User: The target is the transposase IS111A/IS1328/IS1533 N-terminal domain-containing protein from Chryseobacterium.

Target sequence: MSKLSKKVIGVDVGAKFLTVSFTDNVNQDQVFNIQNNQRSILSFLKKFPTEDYCLAIEATGNYSSRILHLSLDNGFESSLINCMSVNIFQG

Starting nanobody, numbered sequentially along the chain: EVQLVESGGGLVQAGGSLRLSCAASGSTVSINIVGWYRQAPGKQRVVVASISPDGSTYYSNSVKGRFTISRDNAKNTVYLQMNSLKPEDTAVYYCWLLDNRMNPYWGQGTQVTVSS

Backbone model:
Amino acid sequence: MSKLSKKVIGVDVGAKFLTVSFTDNVNQDQVFNIQNNQRSILSFLKKFPTEDYCLAIEATGNYSSRILHLSLDNGFESSLINCMSVNIFQG
Amino acid sequence: EVQLVESGGGLVQAGGSLRLSCAASGSTVSINIVGWYRQAPGKQRVVVASISPDGSTYYSNSVKGRFTISRDNAKNTVYLQMNSLKPEDTAVYYCWLLDNRMNPYWGQGTQVTVSS
Repeated sequence: MSKLSKKVIGVDVGAKFLTVSFTDNVNQDQVFNIQNNQRSILSFLKKFPTEDYCLAIEATGNYSSRILHLSLDNGFESSLINCMSVNIFQG
Repeated sequence: EVQLVESGGGLVQAGGSLRLSCAASGSTVSINIVGWYRQAPGKQRVVVASISPDGSTYYSNSVKGRFTISRDNAKNTVYLQMNSLKPEDTAVYYCWLLDNRMNPYWGQGTQVTVSS
């Protein structure tokens, strides 16, 4: 079984809020906001098994370091992407 | 067993207001992500609004400034205040809860019909 086939959690980073999106286990798209602080991020990360999910983090500013470092420190595969290069949140 | 019971739907004139309520049992709204989705005739079910345990809210672009999500943790209830309603808001509105193991739960839906 390939471990490289993880589901992607999309994170759009703002100064105060993160917008989180993912497709759940019944193929329904889910979207919600959390505060861009350590407590909210750690609580959010605990909901997802690291074996099944990875993070794709889009930042339009310089506020992405917290979610990136916290997710990596907690065992997630996480990638930072720039919106000028890829149009990944176009639904 | 998680149960979500919507109420407050109905027929309203364009420009009017409605308040939807969702009473939850078997799960606690204050510690889960809860919200509202809608399904218009012939369309897919799409997000309207959500509220997270930390109090952060999300709104789709089509409802920003007109709709307000809130919760009453003592009543274990989530609300959607819908103002300035348009015929395009006509849909079945579903209450939704995502628990701490990422299991989604849905209510049975309440019809909102906005006439011109």

All structures and binding effects here are computed, not measured.

Statement: Y58->T in the binder would impair recognition of the target. True?

Model: True, recognition is predicted to suffer. Y58, in CDR2, lies against target T19, V31, F32 and N33. The mutant has no reliable pose, so its contacts are unknown, but threonine is probably too small to cover that strand surface.

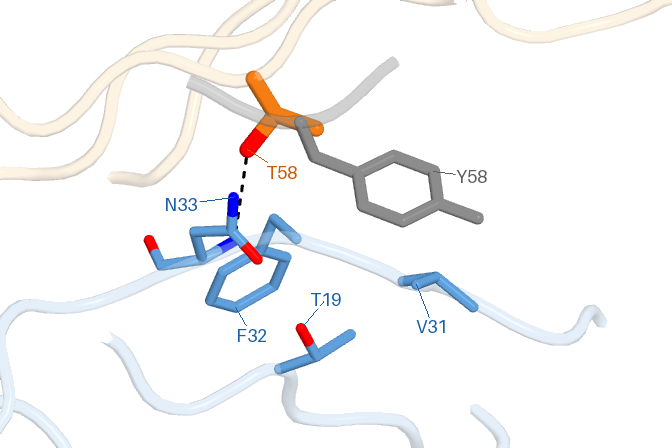
Y58->T, with the old side chain gray, the new one orange, and target T19, V31, F32 and N33 blue. These views use one predicted model apiece and draw its polar contacts as dashes; some don't hold up in repeat predictions, and the text doesn't count them.

User: Could S56->L cost the binder some of its grip?

Model: Yes, the predicted grip loosens. S56, in CDR2, nestles against target F17, N33 and I34 and hydrogen-bonds to the Q35 backbone. Leucine's side chain cannot make that bond, a plausible cause, though the mutant's placement is uncertain.

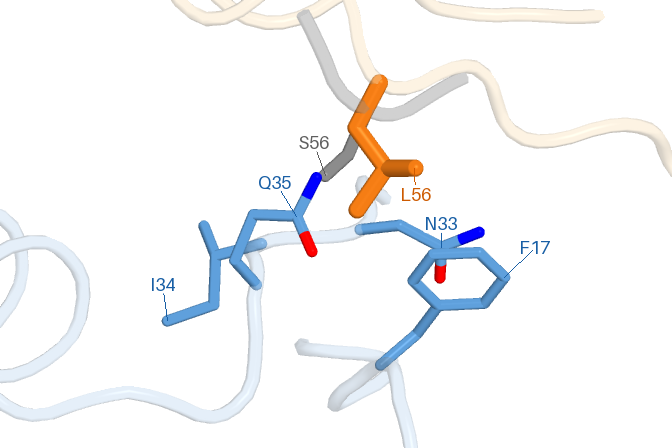
S56->L beside target F17, N33, I34 and Q35.

User: Classify the N100->D mutant as affinity-enhancing, affinity-reducing, or neutral.

Model: Affinity-enhancing in the predictions, so it becomes the running best. This CDR3 residue only grazes target K47 before and after, so contacts don't explain the gain. Longer-range attraction between aspartate and lysine may contribute.

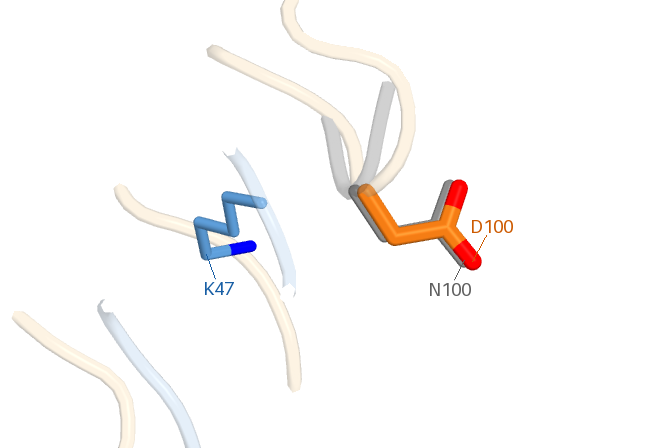
N100->D with target K47.

User: Is the effect of D54->N on affinity enhancing, neutral, or detrimental?

Model: Strongly detrimental, as modelled. D54, in CDR2, rests against target I34 and Q35 and hydrogen-bonds to Q35 and S40. Asparagine keeps the size but loses the charge and swaps an acceptor oxygen for a donor group. That may upset the network, though there is no dependable pose to confirm it.

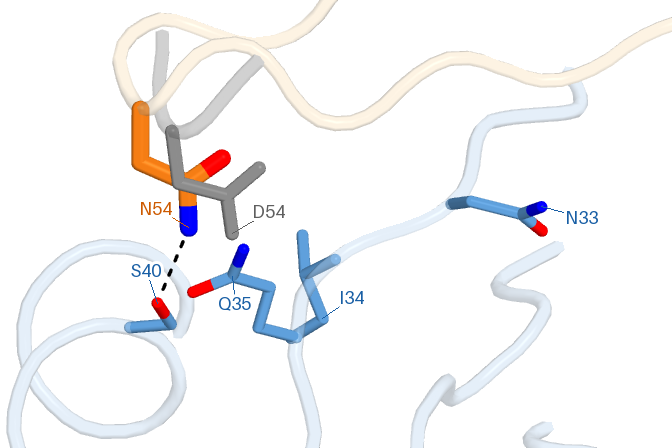
D54->N among target N33, I34, Q35 and S40.

User: With N100->D in place, might S56->L be expected to bind more poorly?

Model: Yes, much poorer binding is expected. Leucine touches target F17, N33, I34 and Q35, but serine's bond to the Q35 backbone disappears, as does the bond from binder D54's backbone to Q35. New contacts from framework Y37 and R45 apparently cannot compensate.

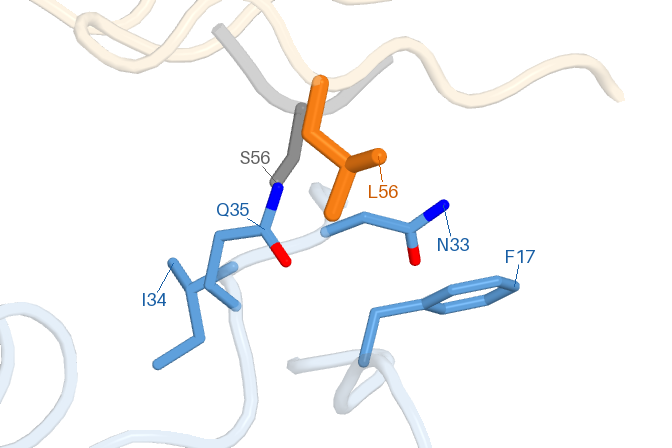
S56->L with target F17, N33, I34 and Q35.

User: Statement: Y58->V would impair recognition. True?

Model: True, predicted recognition falls sharply. The mutant cannot be placed reliably. Valine is hydrophobic but short, which suggests that the patch around target V31 and F32 needs tyrosine's broad ring.

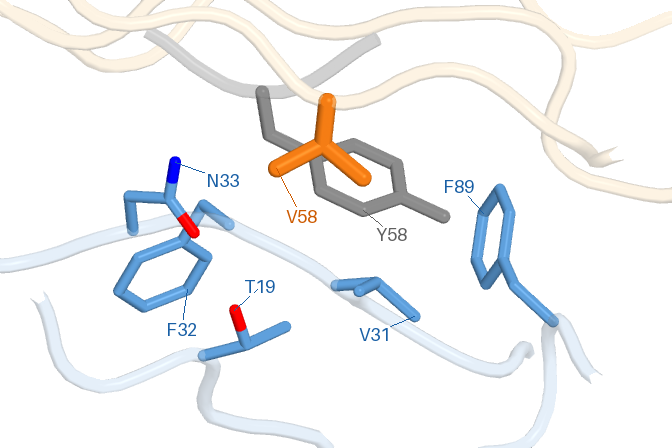
Y58->V with target T19, V31, F32, N33 and F89.

User: Could P53->E weaken the binder's hold?

Model: No, the computed hold tightens, and the mutation joins N100->D in the running best. Proline at this CDR2 position has no consistent target contact, whereas glutamate hydrogen-bonds to S43 on a target helix. The longer, polar side chain seems to reach a partner that proline cannot.

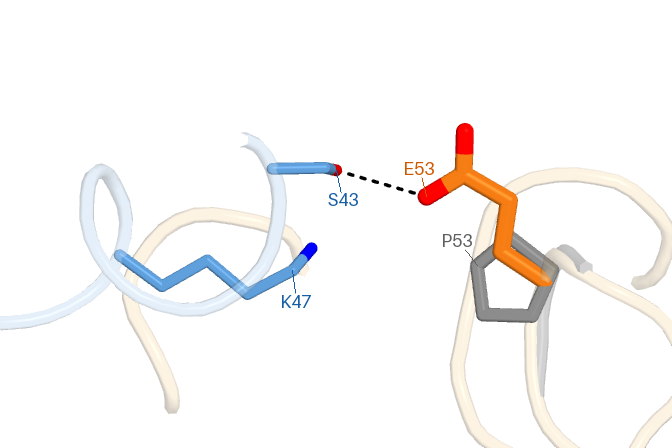
P53->E near target S43 and K47.

User: Is the M102->E mutant affinity-enhancing, affinity-reducing, or neutral?

Model: About neutral by prediction, so it is not kept. M102, in CDR3, lies against target F22, F32, K47 and F48. Glutamate retains only F48 and adds target Y53, while binder Y37 settles against target Q30. The gains and losses may cancel.

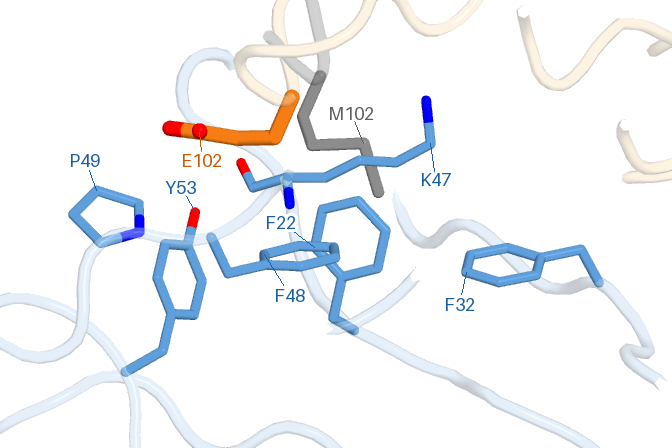
M102->E among target F22, F32, K47, F48 and Y53.

User: Classify the effect of Y58->R on affinity: enhancing, neutral, or detrimental?

Model: Detrimental, by a wide predicted margin. No trustworthy pose emerges. Arginine is long, but being flexible and charged, it is probably a poor substitute for a flat ring against target T19, V31, F32 and N33.

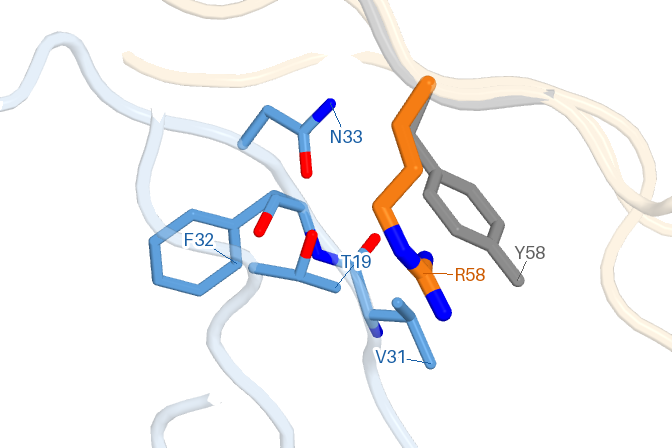
Y58->R laid onto the earlier design's pose, with target T19, V31, F32 and N33.

User: Might the D54->S mutant bind more poorly?

Model: Yes, far poorer binding is expected. Its geometry is uncertain, but serine is shorter than aspartate and uncharged, so it likely cannot bridge target Q35 and S40 in the same way.

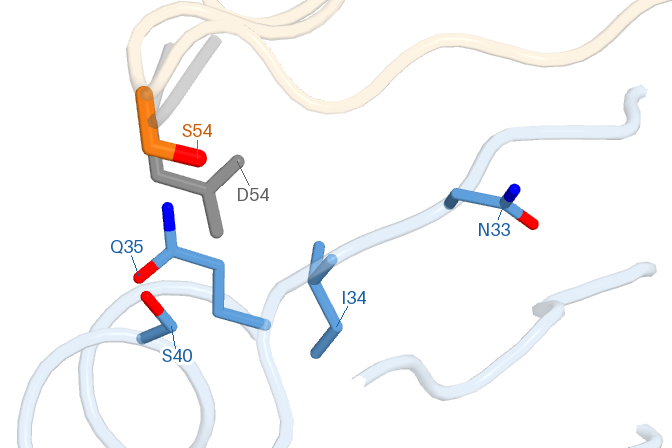
D54->S laid onto the earlier design's pose, with target N33, I34, Q35 and S40.

User: Statement: D54->E would impair recognition. True?

Model: True, and severely so in the predictions. Glutamate keeps the charge and still bonds to target S40 and the Q35 backbone. However, it loses the contact with target I34 and its own backbone's bond to Q35, while some framework contacts shift. Together with the asparagine and serine results, this suggests that both charge and length matter.

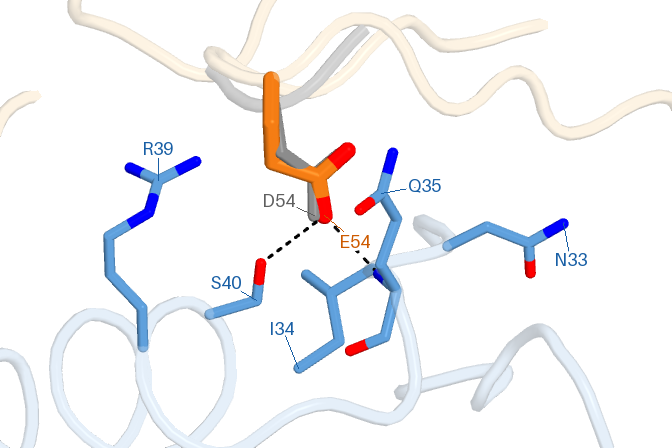
D54->E among target N33, I34, Q35, R39 and S40.

User: Could P104->T cost the binder some grip?

Model: No, the modelled grip stays about the same, and proline is retained. P104, in CDR3, only brushes target D24, N25 and V26. Threonine rests against D24 and hydrogen-bonds to D24 and N25. Those bonds may merely replace ones made with water.

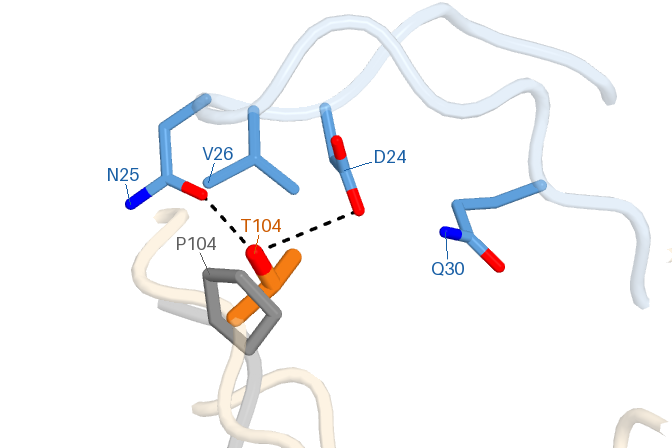
P104->T near target D24, N25, V26 and Q30.

User: Classify the I33->R mutant as affinity-enhancing, affinity-reducing, or neutral.

Model: Strongly affinity-reducing, as computed. I33, in CDR1, makes a nonpolar contact with target F32. The mutant's pose is unresolved, but a long, charged side chain plausibly fits badly where compact isoleucine meets the ring.

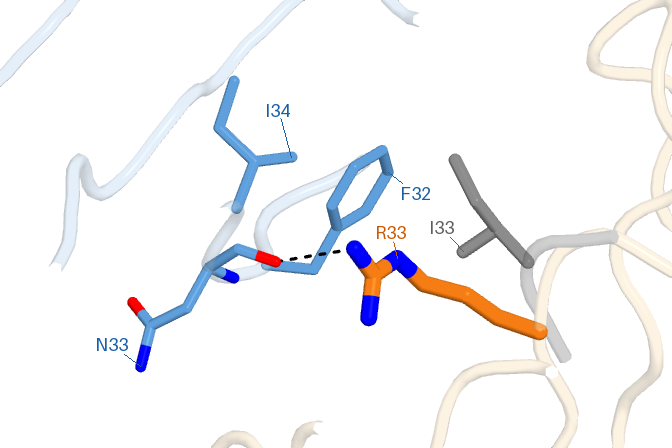
I33->R beside target F32, N33 and I34.

User: Is W96->N enhancing, neutral, or detrimental to affinity?

Model: Greatly enhancing in the predictions, and it joins N100->D and P53->E in the running best. W96, in CDR3, both presses against target Q30 and hydrogen-bonds to it, whereas asparagine keeps only the bond. Elsewhere, binder N32 gains packing and a hydrogen bond with target K47, and binder V47 meets target V31, though binder Y37 loses its bond to the target D29 backbone. Removing the bulky ring may let the surfaces settle together better.

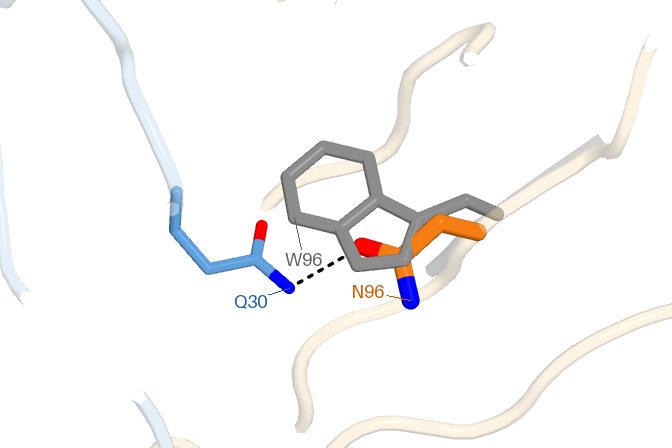
W96->N with target Q30.

User: On this background, might M102->E bind more poorly?

Model: Yes, poorer binding is expected, so methionine stays. The binder adopts a different pose, giving up methionine's packing against target F22, K47 and F48. Glutamate instead forms a salt bridge with target R39, touches S40 and F44, and hydrogen-bonds to S43 and, through its backbone, K47. Since the same mutation is neutral earlier, its cost seems to depend on the surrounding interface.

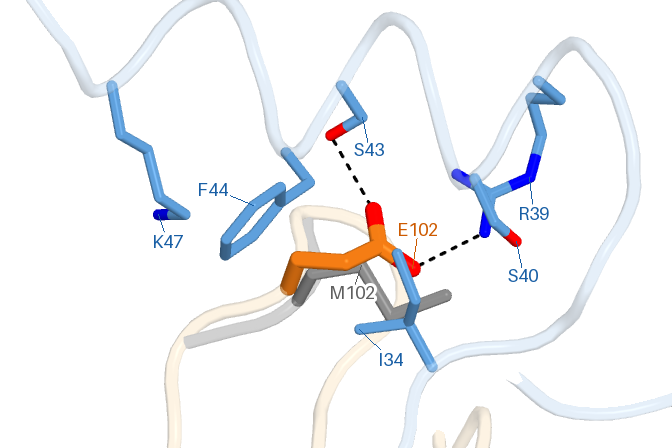
M102->E, with the old binder laid onto the new pose, near target R39, S40, S43, F44 and K47.

User: Statement: S56->Y would impair recognition. True?

Model: True, predicted recognition is far weaker. Tyrosine touches target F17, N33 and Q35 and hydrogen-bonds to Q35, but loses the I34 contact and serine's bond to the Q35 backbone. Binder D54 also stops packing against Q35. As with leucine, extra bulk appears to disturb this part of CDR2.

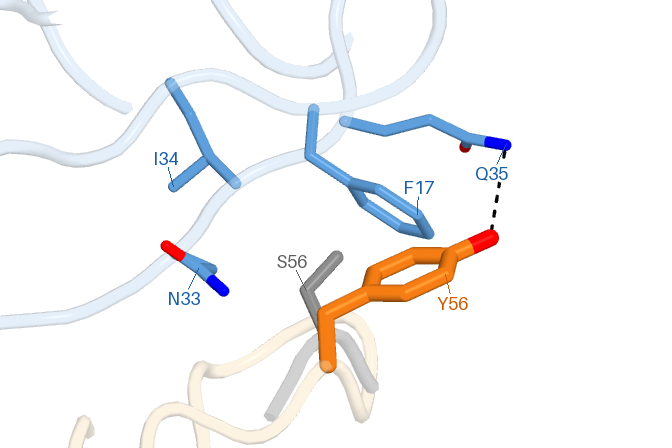
S56->Y beside target F17, N33, I34 and Q35.

User: Which design is best overall?

Model: The P53->E/W96->N/N100->D mutant, predicted to bind far better than the start. Its interface is modelled with confidence, and binder E53 also forms a salt bridge with target K47 there.

Final sequence: EVQLVESGGGLVQAGGSLRLSCAASGSTVSINIVGWYRQAPGKQRVVVASISEDGSTYYSNSVKGRFTISRDNAKNTVYLQMNSLKPEDTAVYYCNLLDDRMNPYWGQGTQVTVSS

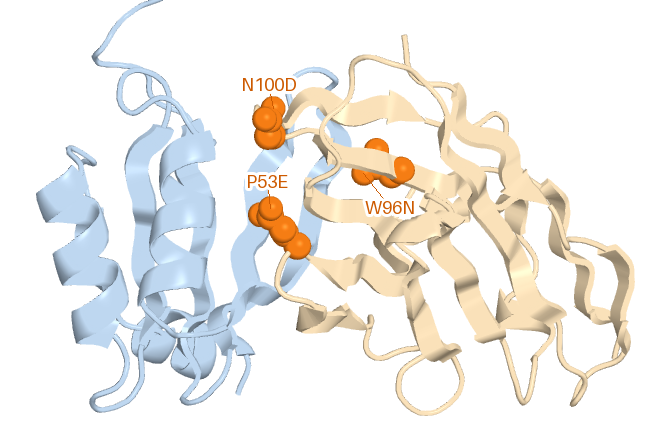
The final complex, with the target pale blue, the binder pale orange, and side chains that differ from the start as orange spheres.

User: What does this target want from a binder?

Model: The predictions favor a CDR2 fitted closely along the target strand from V31 to Q35. That means aspartate at binder position 54, a small hydrogen-bonding serine at 56 and a broad tyrosine ring at 58, supported by hydrogen bonds from S50, S52 and T57. They also favor nonpolar contacts, with binder I33 on target F32 and binder L98 and M102 on target F22, although position 102 is more tolerant than 33 in these mutants.

The predicted gains come from acidic side chains at binder positions 53 and 100, near target K47, and a compact polar one at 96 that keeps the bond to target Q30. The predictions argue against changing the length or charge at 54, adding bulk at 56, removing the ring at 58 or placing arginine at 33. Extra hydrogen bonds alone, as at 104, need not improve predicted binding.